# Editing a minibinder against a phage tail assembly chaperone

The target is a tail assembly chaperone from an uncultured Caudovirales phage, or possibly one domain of it. Its binding site is formed mainly by strands and their connecting loops.

Target sequence: MKLTIIPIDGAVYEDGLCYLDLVWEGTPVDVHALQWQDIEGWIEYNDVTIPNKDITALPQWADNAMAAWTVANTPVPPSPPTAEENKATASALLTATDWTTIADVADPINSPYLANQAEFITYRNLVRQIAVYPTAGDLVWPVAPSEVWA

Starting 70-residue binder: PRRVELTATNEASAYQEIRRLAKEQGLSKQEVFALARSVADYFSWDNGGRYRSPSEEREELERFWRELQQ

Predicted starting complex, target first:
Amino acid sequence: MKLTIIPIDGAVYEDGLCYLDLVWEGTPVDVHALQWQDIEGWIEYNDVTIPNKDITALPQWADNAMAAWTVANTPVPPSPPTAEENKATASALLTATDWTTIADVADPINSPYLANQAEFITYRNLVRQIAVYPTAGDLVWPVAPSEVWA
Amino acid sequence: PRRVELTATNEASAYQEIRRLAKEQGLSKQEVFALARSVADYFSWDNGGRYRSPSEEREELERFWRELQQ
């Protein structure tokens, strides 16, 4: 793991990804940068007459900067569907199964015919409740039956 | 905070990415300075971590910015 921290910019560069304007606590006012790779690194100072300070452990303020980086780099989960989006999904599921309501499809005089139309009716009734009374959120959708032909 | 993805694995490529990002995202002069400073420090490890004085750093950052404007 290779790490660069530059406090004046609120910058933390880790694993090829930089965030600017991060906020963290505890950085000494005289520090220009911290550079770190795997097990060792150094601290650089704003006064160039002060030699770099070699380090073999990260100071707490560097851990604070890394924590800020980690928070900034945490994906935000997508918003749950709105009621309107759930209604649209339910309407699409009804449209996709409209063919199961055609009398010829389930008529046993035909070969083949849809033998489990009743399961599709039950499924469509559950989906229709969502289409008519939509609510927001991650819903538990009814599972469409497999087609059974005879 | 502004998120900037730099995928380069070496210093020269990282500066090229900064040039591209500055044009594509409309980065300010201060943002370009912050990224270029970060690249110079992040990739300096193999060079013994030599830090430039504030005046030397400023001169190089200003040159980098001026070249971007061309």

The binder's first strand pairs with the target's backbone at Cys18 and Leu20, while its second helix lies across the target from Asp9 and Ile6 to Trp42. Each candidate is compared with the template, the best design so far. All structures, gains and losses described here are computed estimates, not measurements.

Candidate 1. In p.Leu35Met + p.Tyr42Phe, both edits fall on the second helix. Leu35 rests on the target's Leu20, while Tyr42 lies against target Lys2, Leu3, Thr4 and Tyr13. The pair is predicted to be harmful and yields no reliable pose, so neither edit can be singled out.

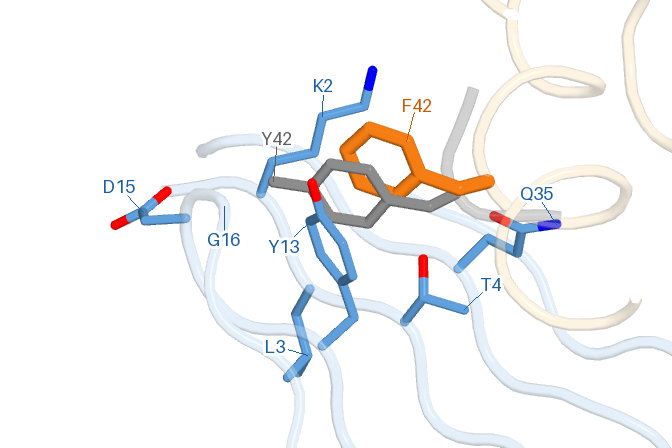
The p.Tyr42Phe edit near target Lys2, Thr4 and Tyr13, with the old side chain gray, the new one orange and target residues blue. These views use one predicted model apiece and draw its polar contacts as dashes; the discussion ignores those that don't recur across predictions.

Candidate 2. The edits are p.Arg2Tyr + p.Asp41His. Arg2 pairs its backbone with target Leu20, and the helical Asp41 touches target Ile6 and Gln35, close to the like-charged Glu44. Together they are predicted to boost binding greatly, and this becomes the template. Tyr2 adds packing on Leu20, and His41 packs on Ile6 and Gln35. Relief of charge repulsion is a plausible reason, although the edits are not separated here.

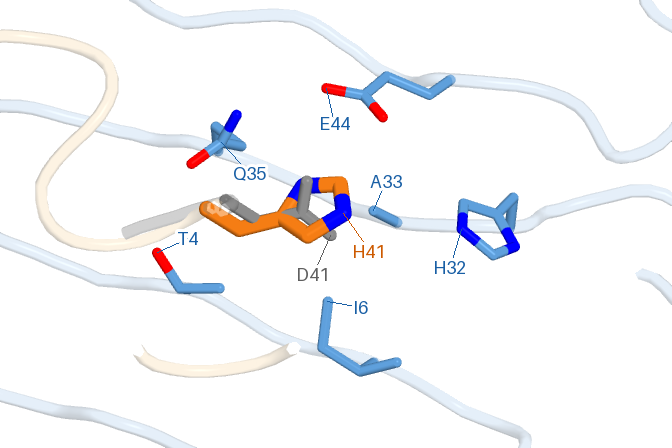
The p.Asp41His edit among target Ile6, His32, Gln35 and Glu44.

Candidate 3. The single edit p.Tyr42Arg replaces a ring that covers target Lys2, Thr4 and Tyr13 and hydrogen-bonds to the backbone of Gly16. The predicted effect is negative. Arginine keeps Tyr13 and a backbone hydrogen bond to Lys2 but gives up the rest, which may explain the loss on this template.

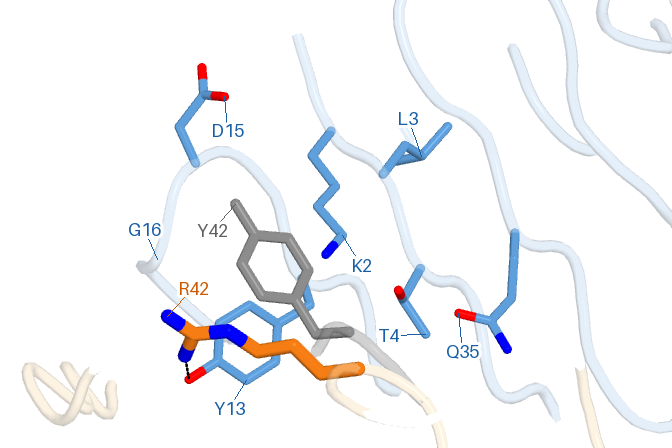
The p.Tyr42Arg edit beside target Lys2, Thr4, Tyr13 and Gly16.

Candidate 4. With p.Tyr42Ala + p.Glu57Leu, the same tyrosine changes along with a third-helix glutamate that hydrogen-bonds to target His32. This is computed to be highly unfavorable, and the binder's placement becomes uncertain. Alanine cannot cover a tyrosine's surface and leucine's side chain cannot hydrogen-bond, so either could be responsible.

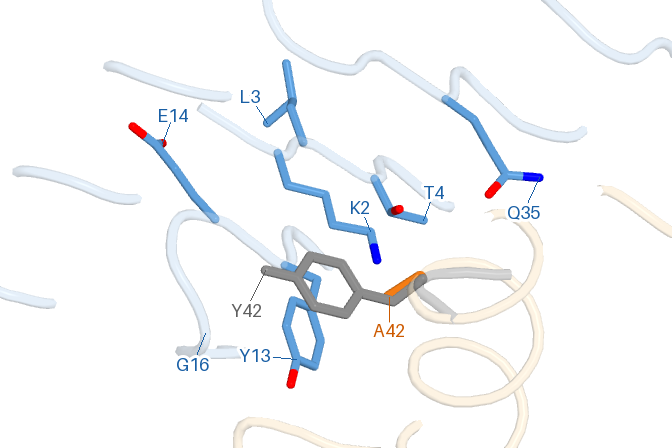
The p.Tyr42Ala edit near target Lys2, Thr4 and Tyr13.

Candidate 5. Next comes p.Leu35Val + p.Arg37Ala. Leu35 meets target Leu20, and Arg37, on the same helix, lies on target Ile6 and forms a salt bridge with Asp9. The pair is predicted to destabilize the complex severely, leaving no trustworthy pose. Both replacements are shorter, and lost reach or lost charge could account for the result.

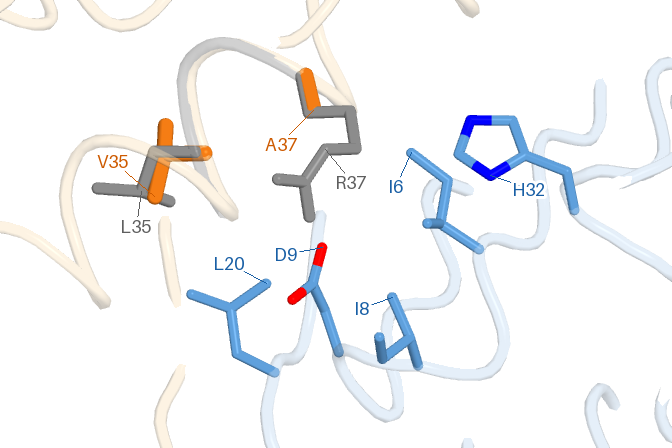
The p.Leu35Val + p.Arg37Ala edits with target Ile6, Asp9 and Leu20.

Candidate 6. In p.Arg37Tyr + p.Ser53Ala, the arginine bridging to target Asp9 changes together with a loop serine that grazes target Val48. Binding is predicted to diminish. Tyr37 packs on Ile6 and hydrogen-bonds to target His32, but the salt bridge is gone, and Ala53 has no steady partner. The binder's first two residues also release target Leu20 and Leu22, so the new contacts apparently fail to repay the losses.

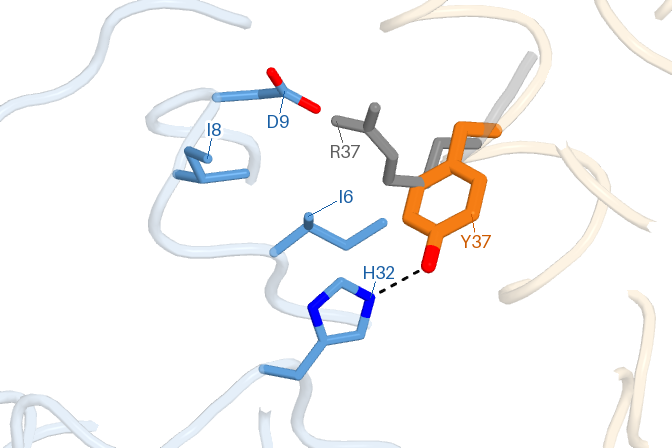
The p.Arg37Tyr edit near target Ile6, Asp9 and His32.

Candidate 7. The edits p.His41Ser + p.Trp45Leu sit one helical turn apart. His41 contacts target Ile6 and Gln35, while Trp45 spreads over target Lys2, Gln35, Trp36, Gln37, Gly41 and Trp42. They are predicted to be very harmful. Ser41 offers only a backbone hydrogen bond to Gln35, and Leu45 reaches just Gln37 and Trp42. These smaller side chains probably leave too much surface uncovered.

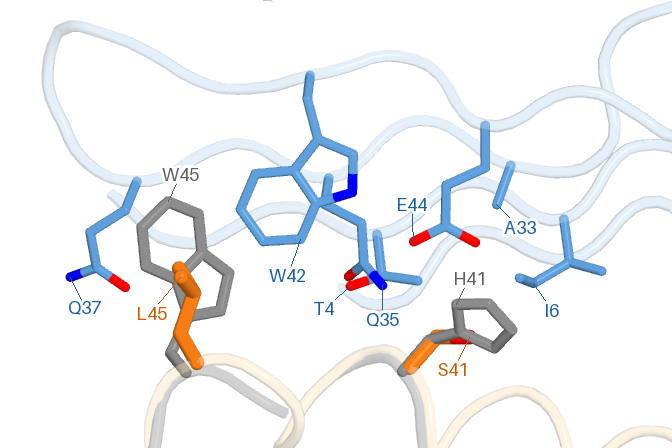
The p.His41Ser + p.Trp45Leu edits facing target Ile6, Gln35, Gln37 and Trp42.

Candidate 8. Here the edits are p.Val4Ile + p.Tyr42Met. Val4, on the strand, pairs its backbone with target Cys18, and Tyr42 spans target Lys2, Thr4, Tyr13 and Gly16. The result is computed to be unfavorable. Ile4 preserves the pairing, whereas Met42 keeps only Tyr13 and the backbone bond to Lys2. That smaller footprint is the likelier cause, though it is not isolated.

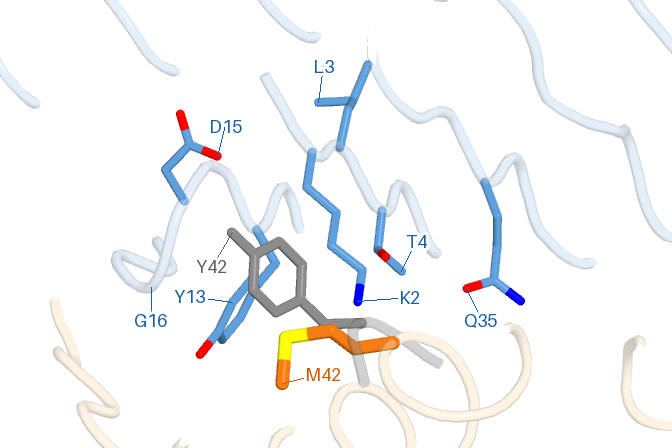
The p.Tyr42Met edit beside target Lys2, Thr4, Tyr13 and Gly16.

Candidate 9. The combination p.Tyr2Arg + p.Tyr42Arg replaces the tyrosine on target Leu20 and the one over target Thr4 and Tyr13. It is predicted to be helpful and becomes the template. Arg2 keeps the strand pairing, Arg42 packs on both Thr4 and Tyr13, and the binder's Glu31 now meets Leu20. Only position 2 differs from candidate 3, so an edit's value can depend on the rest of the sequence. Since Tyr2 proves dispensable, His41 looks the likelier source of the earlier gain.

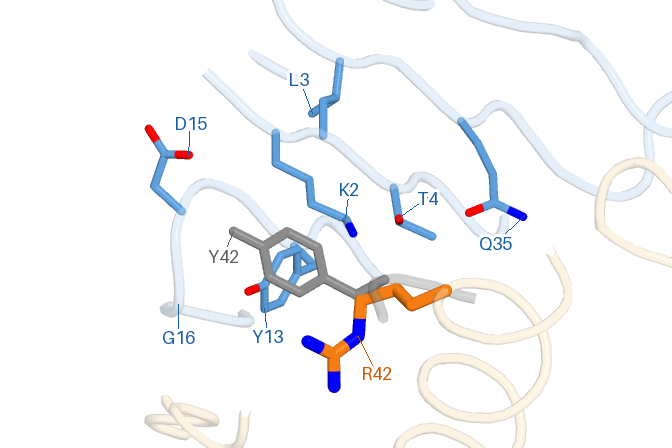
The p.Tyr42Arg edit with target Lys2, Thr4 and Tyr13.

Candidate 10. The edit p.Arg42Ile alters the side chain now lying on target Thr4 and Tyr13. Its predicted effect is negative. Ile42 retains Tyr13 and gains a backbone bond to target Lys2, but loses Thr4, while the binder's His41 parts from target His32. A short, branched side chain may span this patch poorly.

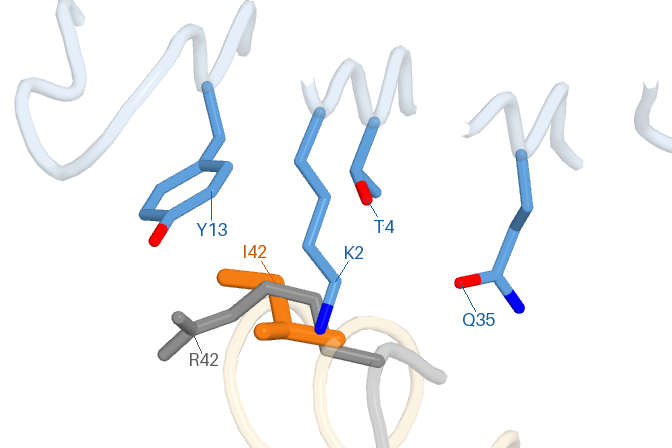
The p.Arg42Ile edit near target Lys2, Thr4 and Tyr13.

Candidate 11. Just beyond the binder's strand, p.Leu6Phe changes a residue that packs on target Tyr13 and pairs its backbone with Gly16. Binding is predicted to diminish sharply. Phe6 keeps both interactions, although the binder's His41 loses its packing on target His32. The ring may be too bulky here, but the contacts do not explain so large a drop.

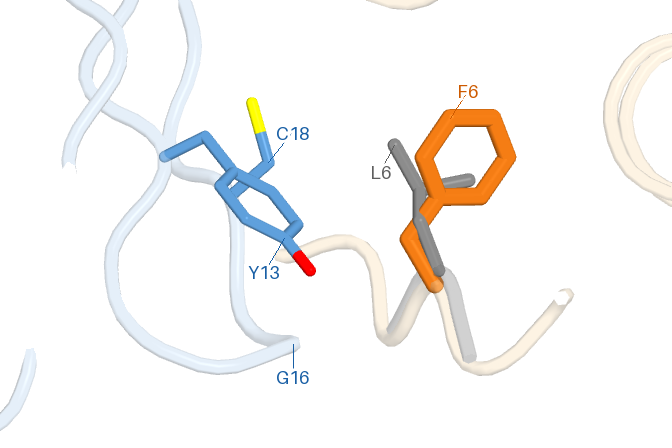
The p.Leu6Phe edit beside target Tyr13, Gly16 and Cys18.

Candidate 12. The edit p.Arg52Ile concerns a loop residue that only brushes target Val48. It is predicted to stabilize the complex and is carried into the template. Ile52 is just as peripheral, but other binder residues gain contacts: Ser44 hydrogen-bonds to target Gln35, Trp45 packs on Gly41, and Tyr51 bonds to the backbone of Asn52. The benefit may therefore be indirect, arising from how the loop settles.

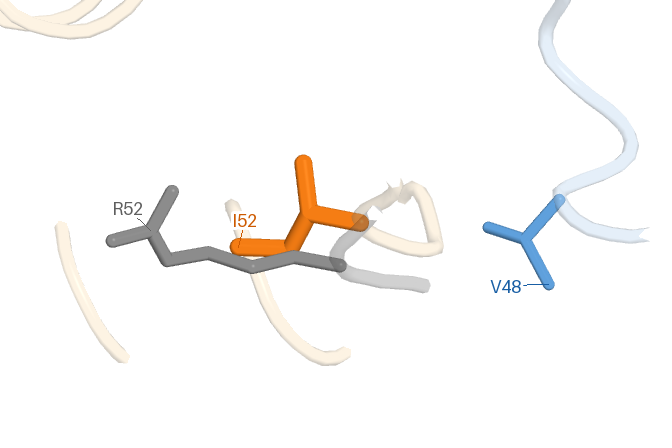
The p.Arg52Ile edit near target Val48.

Candidate 13. In p.Arg2Met + p.Arg37Glu, Arg2 is the strand partner of target Leu20, and Arg37 lies on target Ile6 and Ile8 while bridging to Asp9. The predicted effect is strongly negative, and no dependable pose emerges. Glutamate would put a negative charge beside Asp9, a plausible cause, though Met2 may contribute.

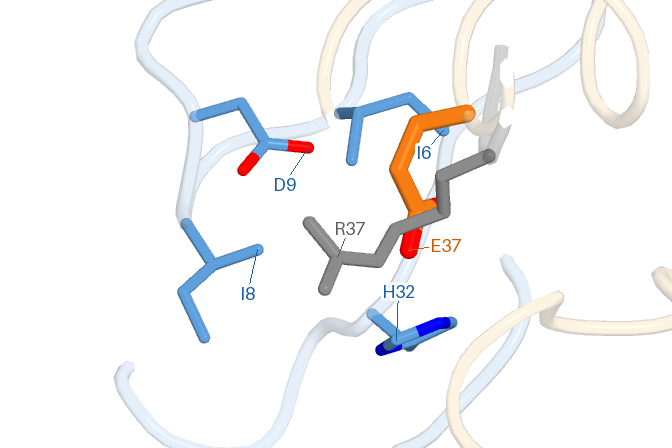
The p.Arg37Glu edit, laid onto the template's pose, with target Ile6, Ile8 and Asp9.

Candidate 14. The edits p.Pro1Lys + p.Thr7Ala flank the binder's strand, where Pro1 rests on target Leu22 and Thr7 skims Gly16. They are computed to be very unfavorable. Lys1 touches target Asp21 as well as Leu22, and Ala7 stays at the margin, so the contacts offer no clear explanation.

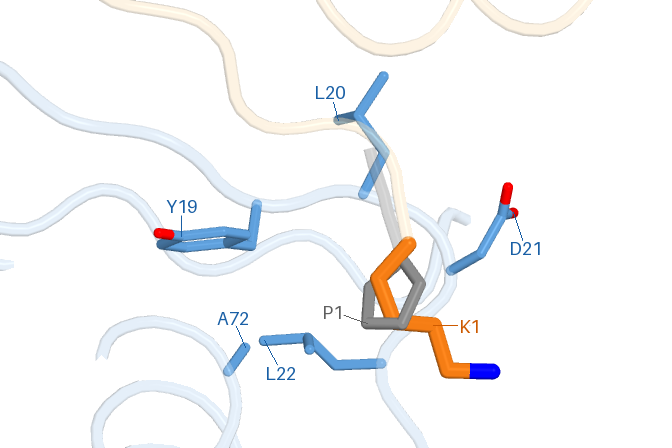
The p.Pro1Lys edit beside target Asp21 and Leu22.

Candidate 15. With p.Glu5Tyr + p.Glu31Asn, two acidic residues change. Glu5, on the strand, lightly touches target Gly16 and Leu17. Glu31, on the second helix, packs on target Leu20 near the like-charged Asp21. A large fall in binding is predicted. Yet Tyr5 packs on Gly16 and Leu17, and Asn31 keeps Leu20 without the repulsion. The cause is unclear, a reminder that better-looking contacts do not guarantee a gain.

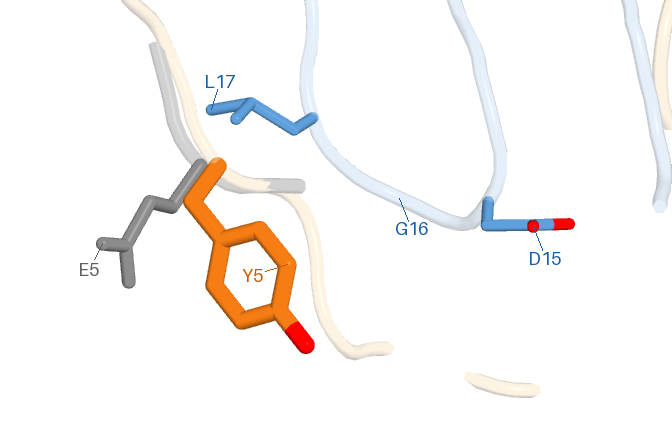
The p.Glu5Tyr edit near target Asp15, Gly16 and Leu17.

Candidate 16. In p.Gly49Lys + p.Glu57Val, the loop glycine sits lightly against target Gln35, Trp42, Glu44 and Asn52, and Glu57 hydrogen-bonds to target His32. The pair is predicted to destabilize the complex markedly. Neither new residue holds a steady contact, and the binder's Trp45 loses target Gln35, Trp36 and Gln37. The loop may need glycine's flexibility, or the lost hydrogen bond may matter.

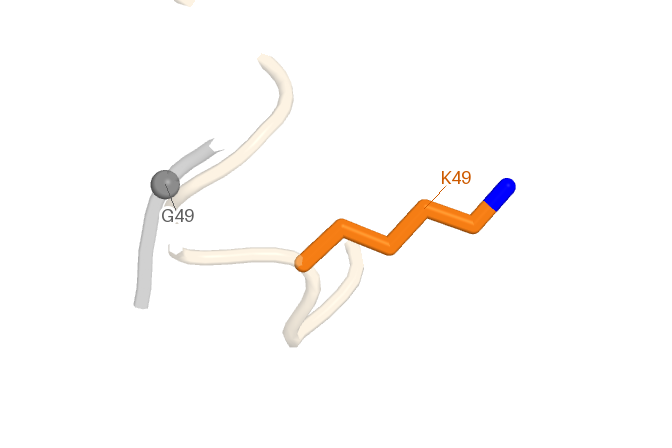
The p.Gly49Lys edit, with the old binder laid onto the new pose and no target residue close enough to draw.

The best design overall is candidate 12, which differs from the start by p.Asp41His + p.Tyr42Arg + p.Arg52Ile. It is predicted to bind far better than the starting binder, and its interface is modelled with confidence.

Final sequence: PRRVELTATNEASAYQEIRRLAKEQGLSKQEVFALARSVAHRFSWDNGGRYISPSEEREELERFWRELQQ

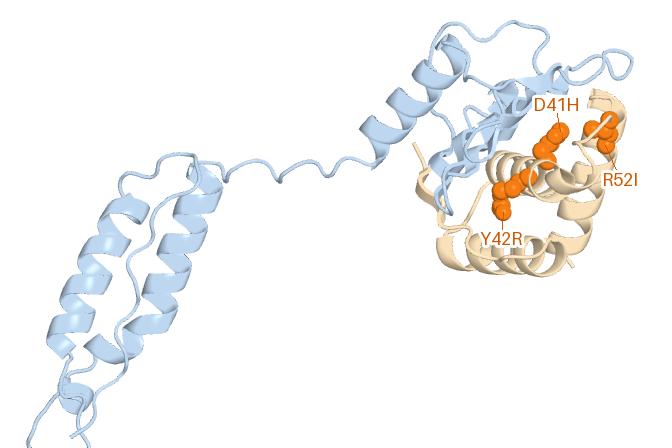
The whole final complex, with the target pale blue, the binder pale orange and the side chains that differ from the start as orange spheres.

For this target, the predictions favor a binder whose positions 2, 4 and 6 pair with the target backbone at Leu20, Cys18 and Gly16, with leucine rather than phenylalanine at position 6. On the second helix, they favor leucine at 35 against target Leu20, a positive arginine at 37 for Asp9, and a broad tryptophan at 45 over Gln35, Gln37 and Trp42. Histidine suits position 41, where it finally hydrogen-bonds to target His32 and Glu44. Position 42 appears to want a large side chain with a polar tip beside target Tyr13, with arginine succeeding when position 2 is also arginine. Further along, they favor isoleucine at 52 and keeping Gly49 and Glu57.

The predictions argue against acids at binder positions 37 and 41, where the target is itself acidic, and against shrinking the helix's large contact residues. Much of this evidence comes from paired edits, so the preferences at most individual positions remain inferences.